Substitutions in a minibinder against a MarR family protein

The target is a MarR family protein from Pseudonocardiaceae, a member of a widespread group of bacterial transcription regulators. Its site is mostly helical, with aromatic and aliphatic side chains bordered by charged and polar ones.

The target sequence is: MLNLVHESSGEMTVGGLAGGMGVAQPVASRTVAACIADGLLRRAASQADGRRTVLELTGAGEAERRRFASEQRETFELITTAWTAAERDQFARFLIRYSQDSSNWPSRRTSSDSE

The starting binder, 94 residues with four helices, is: SAGEAFERLRDLLAGGSPRESARLWFAFALFLAKRAPDTPEVREMIREDREAHDALMRALDDPNASPEELQAAQDRFLEINQRTLRRLAEILRQ

Modelled complex:
């Protein structure tokens, strides 16, 4: 969630978060309310349209976003630190293909049943 | 280039949506497991990682999920997945 707000350049709505997270709008709304209560997000008026309410990261929200992203990056690098350039390339190609196959998930029943 | 593809993937794993991030982290475990010996330990780790991944997907799909339920499912997947990845990396270093 916090990454999606960061990437939105300050114009993220609850509806946009629901879409980006892939959850129902009530789920996004409750999660946003929890983040606001924890001091990670705040509501603001849109600069593009002052009648719209958008979401902004607080200083604490930005700090938590950075900490989480840094931890994930460190885990990835720890596991891959001894890999050759060829191994890094094989991995990247595998995950990109895996990501593309998942985004086509509704049509997967016509392809092979590889795990 | 290979370096650029690897870095883009690293950034995608650390960011983006909860669904895509979790899916890619689980795929990482599958990649390592395919290269590991086929042992009961490896099969059990992947089974547990898959169950935690699937539980997170179900929580994201539940229109009645609380923020606490989503956080708990995400925390559980991250713990199991990181443990699985580190153990697989250790096995592959033998």
């Amino acid at each position: 969630m916090l990454n999606l707000v960061h990437e939105s350049s300050g114009e993220m709505t609850v509806g946009g978060l629901a879409g980006g997270m892939g959850v129902a709008q009530p789920v996004a709304s409750r999660t946003v309310a929890a983040c606001i209560a924890d001091g990670l997000l705040r509501r603001a008026a849109s600069q593009a349209d002052g009648r719209r309410t958008v979401l902004e990261l607080t200083g604490a929200g930005e700090a938590e976003r950075r900490r989480f992203a840094s931890e994930q990056r460190e885990t990835f690098e720890l596991i891959t630190t001894a890999w050759t350039a060829a191994e890094r390339d094989q991995f990247a190609r595998f995950l990109i293909r895996y990501s593309q196959d998942s985004s086509n998930w509704p049509s997967r029943r016509t392809s092979s049943d590889s795990e | 280039s290979a370096g650029e593809a690897f870095e883009r993937l690293r950034d995608l794993l650390a960011g983006g949506s909860p669904r895509e991030s979790a899916r890619l982290w689980f795929a990482f475990a599958l990649f390592l497991a395919k290269r590991a010996p086929d042992t009961p330990e490896v099969r059990e780790m992947i089974r547990e990682d898959r169950e935690a991944h699937d539980a997170l997907m179900r929580a994201l799909d539940d229109p009645n999920a609380s923020p606490e339920e989503l956080q708990a499912a995400q925390d559980r997947f991250l713990e199991i997945n990181q443990r699985t990845l580190r153990r697989l990396a250790e096995i592959l270093r033998q």

Every complex described here is a computed model, and every outcome is a prediction, not a measurement.

At the start, binder helices 1 and 2 lie against target residues including Phe76, Trp83 and Phe91, while helix 4 reaches from the target's Arg30 to its Ile79. Each step alters the current lead, the best binder so far, and substitutions always refer to binder positions.

What does R10Y+A27S do in helices 1 and 2? Predicted binding is about unchanged, so the starting design stays. Tyrosine still lies against the target's Arg73 and Phe76, removing a like-charge pairing with Arg73 but trading the salt bridge to Glu77 for a hydrogen bond. Serine keeps alanine's contact with target Tyr98 and adds Ser99. Elsewhere, binder Glu7 replaces Asp11 as the salt-bridge partner of target Arg73. Gains and losses may cancel.

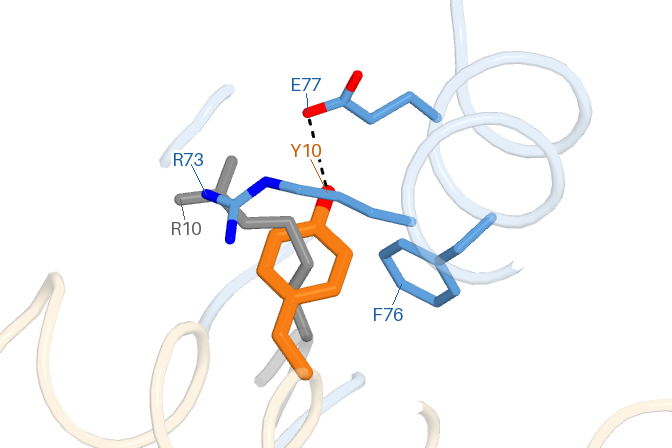
R10Y is shown with the old side chain in gray, the new one in orange, and target Arg73, Phe76 and Glu77 in blue. Here and below, any dashes link polar atoms that lie close in one sampled model; the text follows the consensus of the predictions, so the two can differ.

How does R23N in helix 2 fare? Predicted affinity holds roughly level, and the substitution is not kept. Arginine rests against target Ser102 and hydrogen-bonds to it, whereas the shorter asparagine only grazes Ser102 and Tyr98. A new hydrogen bond from binder Arg35 to target Gln90 may compensate.

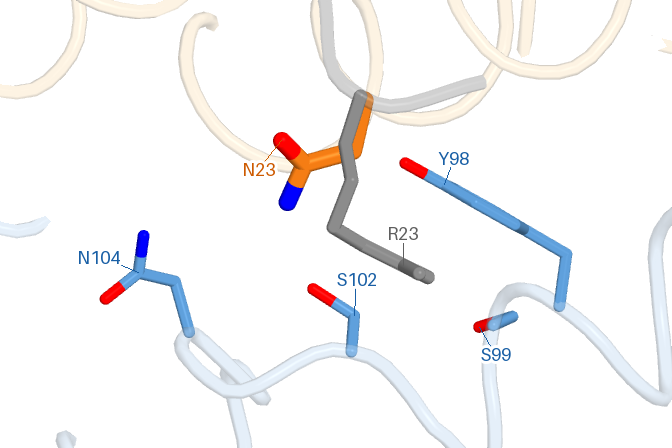
R23N is shown with target Tyr98, Ser99, Ser102 and Asn104.

What follows from R35Y, farther along helix 2? Predicted affinity decreases sharply, and arginine stays. It only brushes target Glu87, and tyrosine finds no lasting partner. Binder Ala2, Phe6 and Leu32 also lose their respective contacts with target Asp89, Thr80 and Trp83. The local contact hardly explains so large an effect, though a wider shift in fit might.

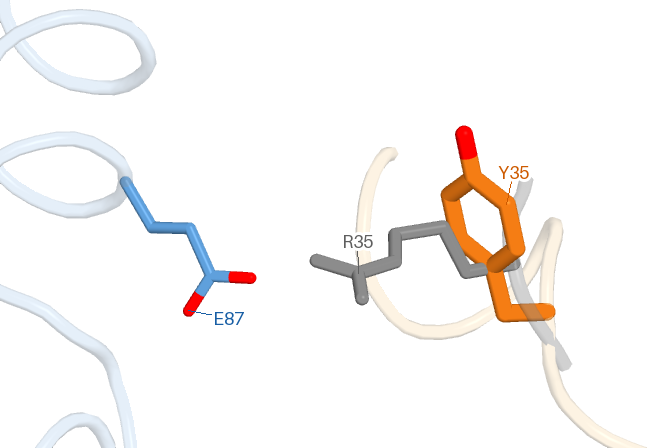
R35Y is shown beside target Glu87.

What about P67L, early in helix 4? Predicted binding is greatly reduced, and the substitution is dropped. Proline nestles against the target's Arg30, Thr31 and Ala34, while leucine holds none of them steadily. The compact ring probably suits both this surface and the beginning of a helix. A hydrogen bond gained between binder Gln82 and target Thr75 does not make up the difference.

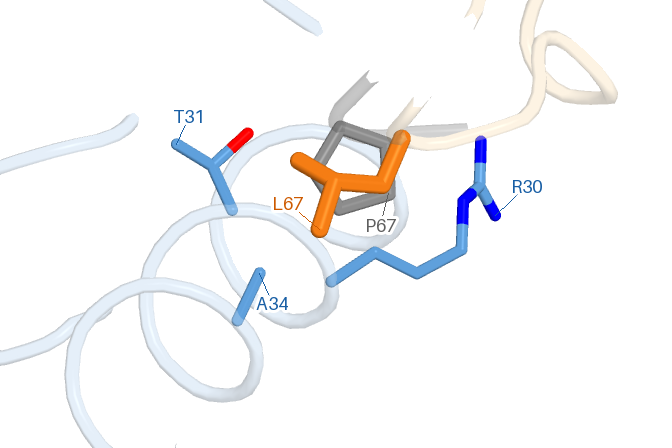
P67L is shown with target Arg30, Thr31 and Ala34.

What happens with R10K+L92R, in helices 1 and 4? Predicted affinity increases, and this design becomes the current lead. Lysine preserves the salt bridge to target Glu77 and the contact with Phe76, without arginine's close approach to the positive Arg73. Binder Leu92 has no steady partner, but Arg92 lies against target Trp83 and forms a salt bridge with Glu87. Both changes plausibly improve the match of charges, though this step cannot divide the credit.

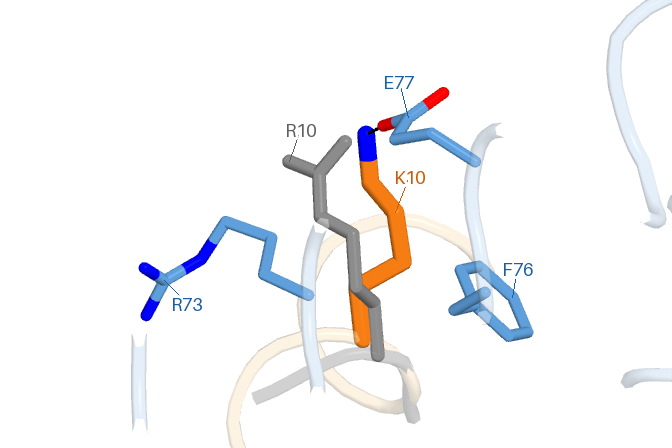
R10K is shown with target Arg73, Phe76 and Glu77.

How does the binder respond to S21A in helix 2? Predicted binding is essentially the same, and serine is retained. Neither side chain makes a lasting contact with the target, so removing the hydroxyl appears to matter little.

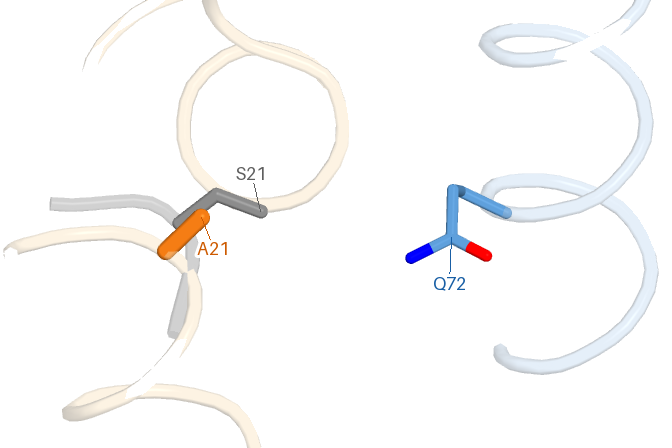
S21A is shown with target Gln72.

What comes of W25Q, also in helix 2? There is a large decrease in predicted affinity, so tryptophan stays. Its broad ring covers the target's Gln72, Thr75 and Phe76, whereas glutamine scarcely reaches Gln72. Binder Leu78 also loses touch with target Phe68. A smaller, polar side chain probably leaves this surface poorly covered.

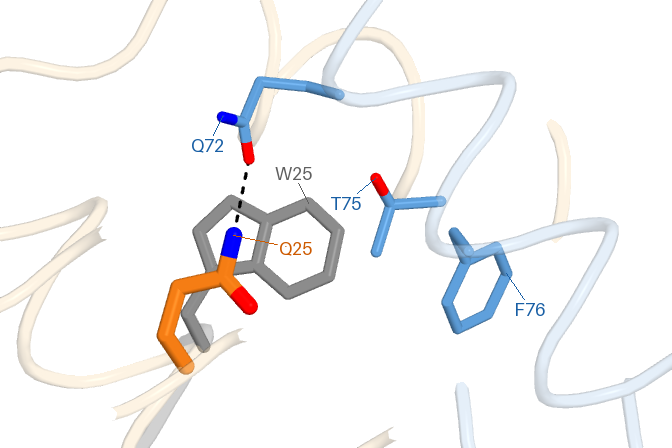
W25Q is shown with target Gln72, Thr75 and Phe76.

What does F6Y do in helix 1? Predicted binding is improved, and Tyr6 joins the current lead. Phenylalanine contacts the target's Phe76, Thr80, Trp83, Arg88 and Phe91. Tyrosine keeps Phe76 and Arg88, gives up Trp83 and Phe91, and hydrogen-bonds to Thr80. That bond is a likely source of the gain, although other contacts also appear, including a backbone hydrogen bond from binder Ser1 to target Arg93.

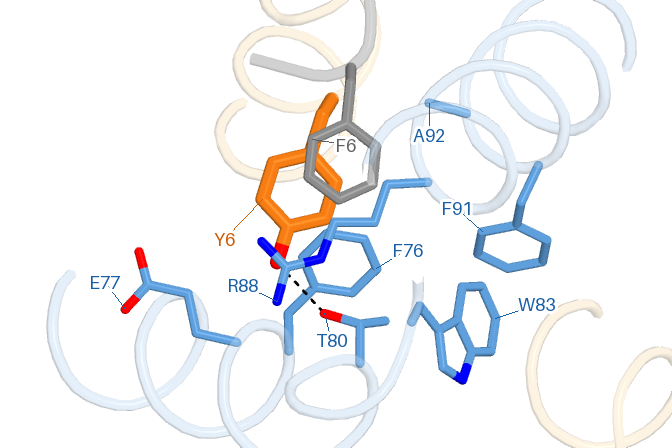
F6Y is shown among target residues including Phe76, Thr80, Trp83, Arg88 and Phe91.

What is the effect of the charge reversal E20R in helix 2? Predicted affinity increases, and the substitution is carried forward. Glutamate, hydrogen-bonded to target Ser99 in the starting model, has no steady contact by this stage, and arginine only skims Ser99. Elsewhere, the backbone of binder Gly16 gains a hydrogen bond to target Glu7, and binder Lys10 meets target Arg73, while binder Ser1 and Leu78 lose contacts. The direct contacts do not explain the gain, which may be indirect.

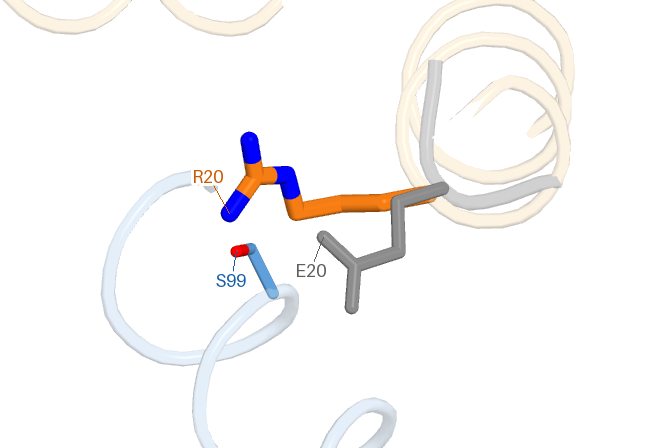
E20R is shown beside target Ser99.

How does F31L+L85F fare, in helices 2 and 4? Predicted binding is reduced, and neither substitution is kept. Position 31 still meets target Phe91 and Phe94, and position 85 still meets target Ile79. However, binder Gly16, Leu32 and Gln82 lose their respective contacts with target Glu7, Trp83 and Thr75. The altered shapes may unsettle the surrounding fit, but neither can be blamed alone.

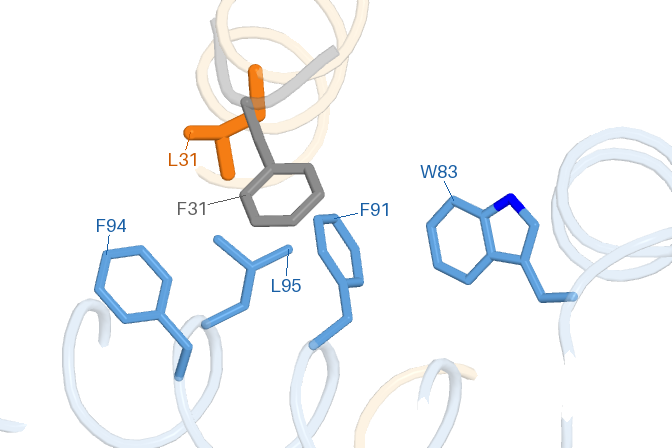
F31L is shown with target Trp83, Phe91, Phe94 and Leu95.

What does K10R, a return to the starting residue, bring? Predicted affinity decreases, so lysine remains. Both side chains touch the target's Arg73, Phe76 and Glu77 and form the Glu77 salt bridge, but arginine puts its charge close to Arg73. Repulsion is a reasonable explanation, and this isolated reversal suggests that lysine contributes to the gain from R10K+L92R.

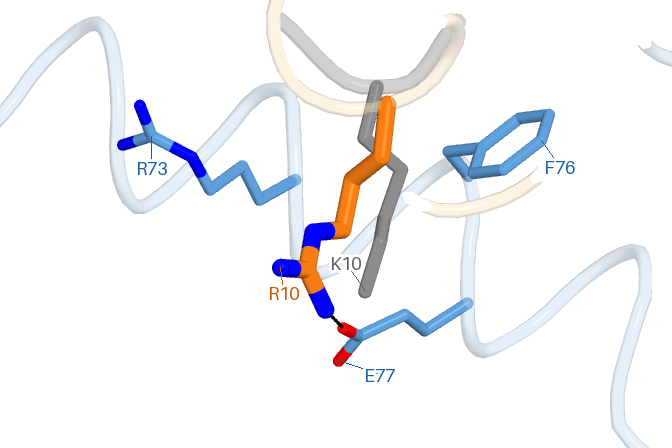
K10R is shown with target Arg73, Phe76 and Glu77.

What about A14S, at the end of helix 1? Predicted affinity scarcely moves, and alanine stays. Both residues sit against target Ala69 and Arg73 and hydrogen-bond to target Asn3 through the backbone. The added hydroxyl finds no new partner.

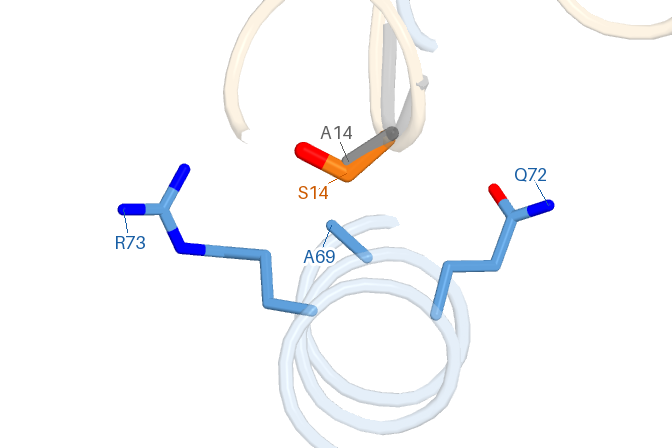
A14S is shown with target Ala69, Gln72 and Arg73.

What happens with A89L in helix 4? Predicted binding is reduced, and the current lead stands. Alanine fits against target Ile79, while leucine makes only glancing contact with Leu78 and Ile79 of the target. Binder Leu32 and Arg92 both come away from target Trp83, and binder Gly16 loses its hydrogen bond. The extra bulk may hold the surfaces apart.

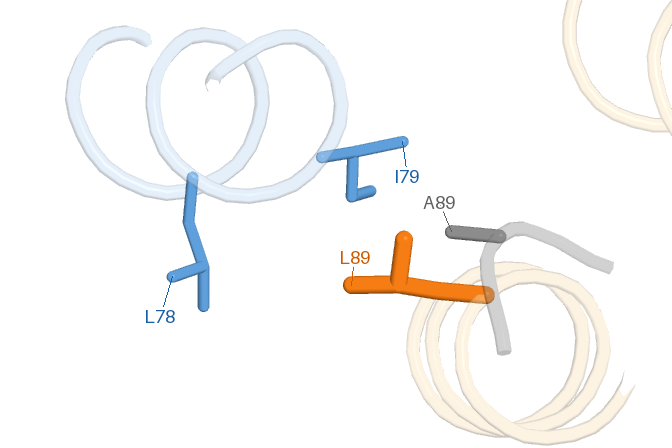
A89L is shown with target Leu78 and Ile79.

How does Y6H in helix 1 compare? It decreases predicted affinity and is set aside. Histidine still touches the target's Phe76 and Arg88, but it hydrogen-bonds to Glu77 and loses Thr80 entirely. The smaller ring probably cannot reach the threonine as tyrosine does, and its alternative bond seems an inadequate replacement.

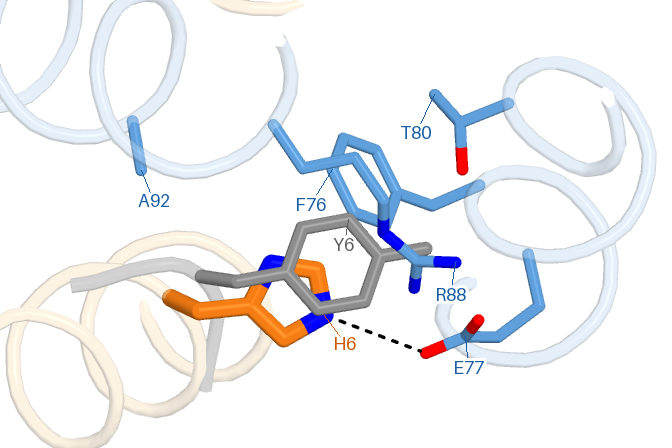
Y6H is shown with target Phe76, Glu77, Thr80, Arg88 and Ala92.

What results from Y6F+R8M, both in helix 1? Predicted binding is strongly reduced, and the pair is discarded. Phenylalanine retains target Phe76 and Arg88 but loses both the packing and the hydrogen bond at Thr80. Methionine touches target Ile96 just as arginine does, while removing a positive charge. The direction agrees with the earlier preference for tyrosine, but the size of the loss cannot be assigned to either substitution.

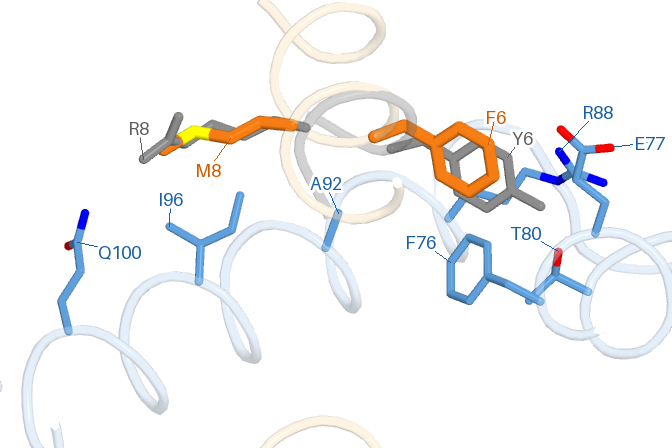
Y6F+R8M is shown with target residues including Phe76, Thr80, Arg88 and Ile96.

What does A65M do in the loop before helix 4? Predicted binding is effectively unchanged, so alanine is retained. Either residue hydrogen-bonds to target Arg30 through its backbone, which probably explains why the side chain makes so little difference.

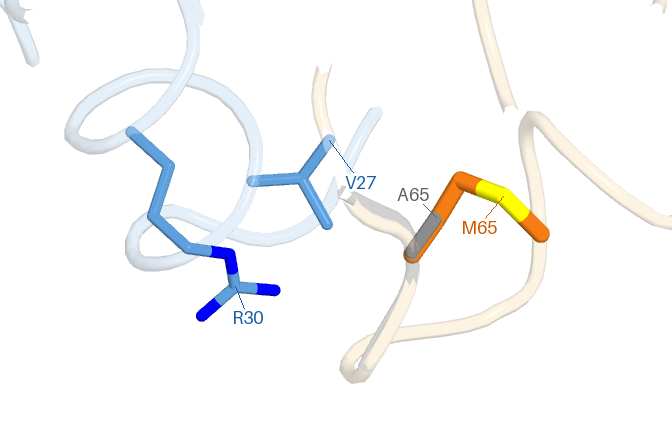
A65M is shown with target Val27 and Arg30.

How does L78M in helix 4 turn out? Predicted affinity stays about level, and the substitution is not adopted. Leucine lightly brushes the target's Phe68 and Gln72, while the more flexible methionine settles against Phe68. That firmer contact brings no evident advantage.

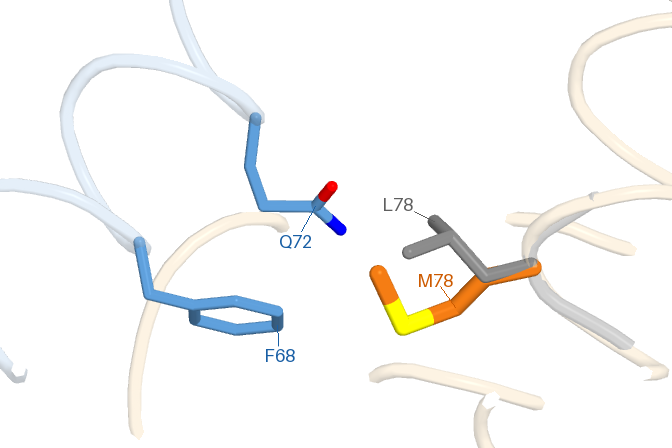
L78M is shown with target Phe68 and Gln72.

What follows from Y6K in helix 1? Predicted affinity decreases steeply, and tyrosine stays. Lysine keeps contact with target Phe76 and gains a salt bridge to Glu77, but it loses Thr80 and places a positive charge near Arg88. Binder Gly16 also loses its bond to target Glu7. The missing ring and hydroxyl, together with repulsion, probably outweigh the new salt bridge.

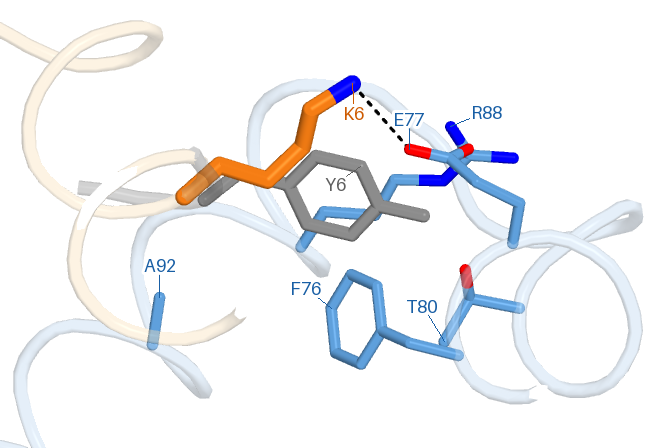
Y6K is shown with target Phe76, Glu77, Thr80, Arg88 and Ala92.

What is the effect of the charge reversal K10E in helix 1? Predicted binding is reduced, so lysine is kept. Glutamate still lies against the target's Arg73 and Phe76, but the salt bridge with Glu77 becomes a pairing of negative charges, a likely cause of the loss. Binder Phe28 also parts from target Trp83.

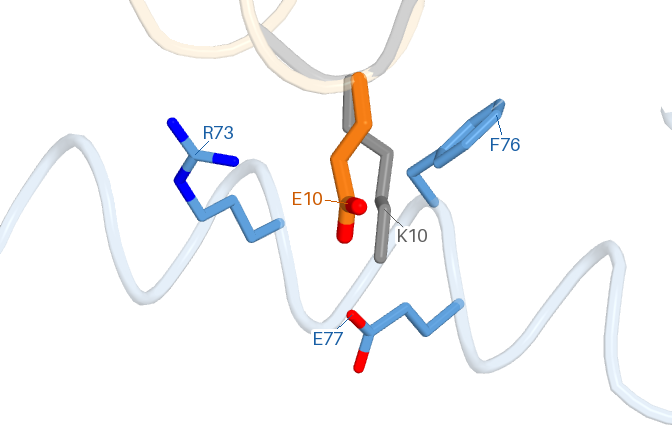
K10E is shown with target Arg73, Phe76 and Glu77.

Which design is best overall? It carries F6Y+R10K+E20R+L92R, and its predicted binding is greatly improved over the start, with a confidently modeled interface.

Its sequence is: SAGEAYERLKDLLAGGSPRRSARLWFAFALFLAKRAPDTPEVREMIREDREAHDALMRALDDPNASPEELQAAQDRFLEINQRTLRRLAEIRRQ

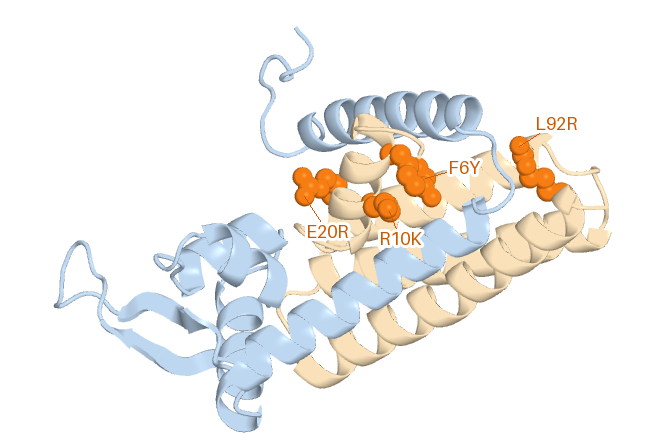
The whole final complex is shown with the target in pale blue, the binder in pale orange, and the side chains that differ from the start as orange spheres.

What does this target want from a binder? The predictions favor hydrophobic coverage of its central surface, with matched polar groups around it. Binder position 25 favors tryptophan over glutamine against target Gln72, Thr75 and Phe76. Binder Leu9, Leu13, Phe28, Phe31 and Leu32 cover the patch around target Phe76, Trp83 and Phe91, although none is tested alone. At binder position 6, tyrosine does best, offering a ring to target Phe76 and Arg88 and a hydrogen bond to Thr80. Compact residues are preferred to leucine at binder Pro67 and Ala89.

Among charged residues, the predictions favor lysine at binder position 10, where it pairs with target Glu77 without bringing its charge too near Arg73. They also favor arginine at binder positions 20 and 35, for reasons the contacts leave unclear. Binder Arg92 suits target Trp83 and Glu87 in the model, though its benefit is never isolated. The changes tried at binder positions 14, 21, 23, 65 and 78 make little predicted difference. The models argue against stripping rings from positions 6 and 25, adding bulk where a small residue already fits, and placing like charges beside the target's Arg73, Glu77 or Arg88.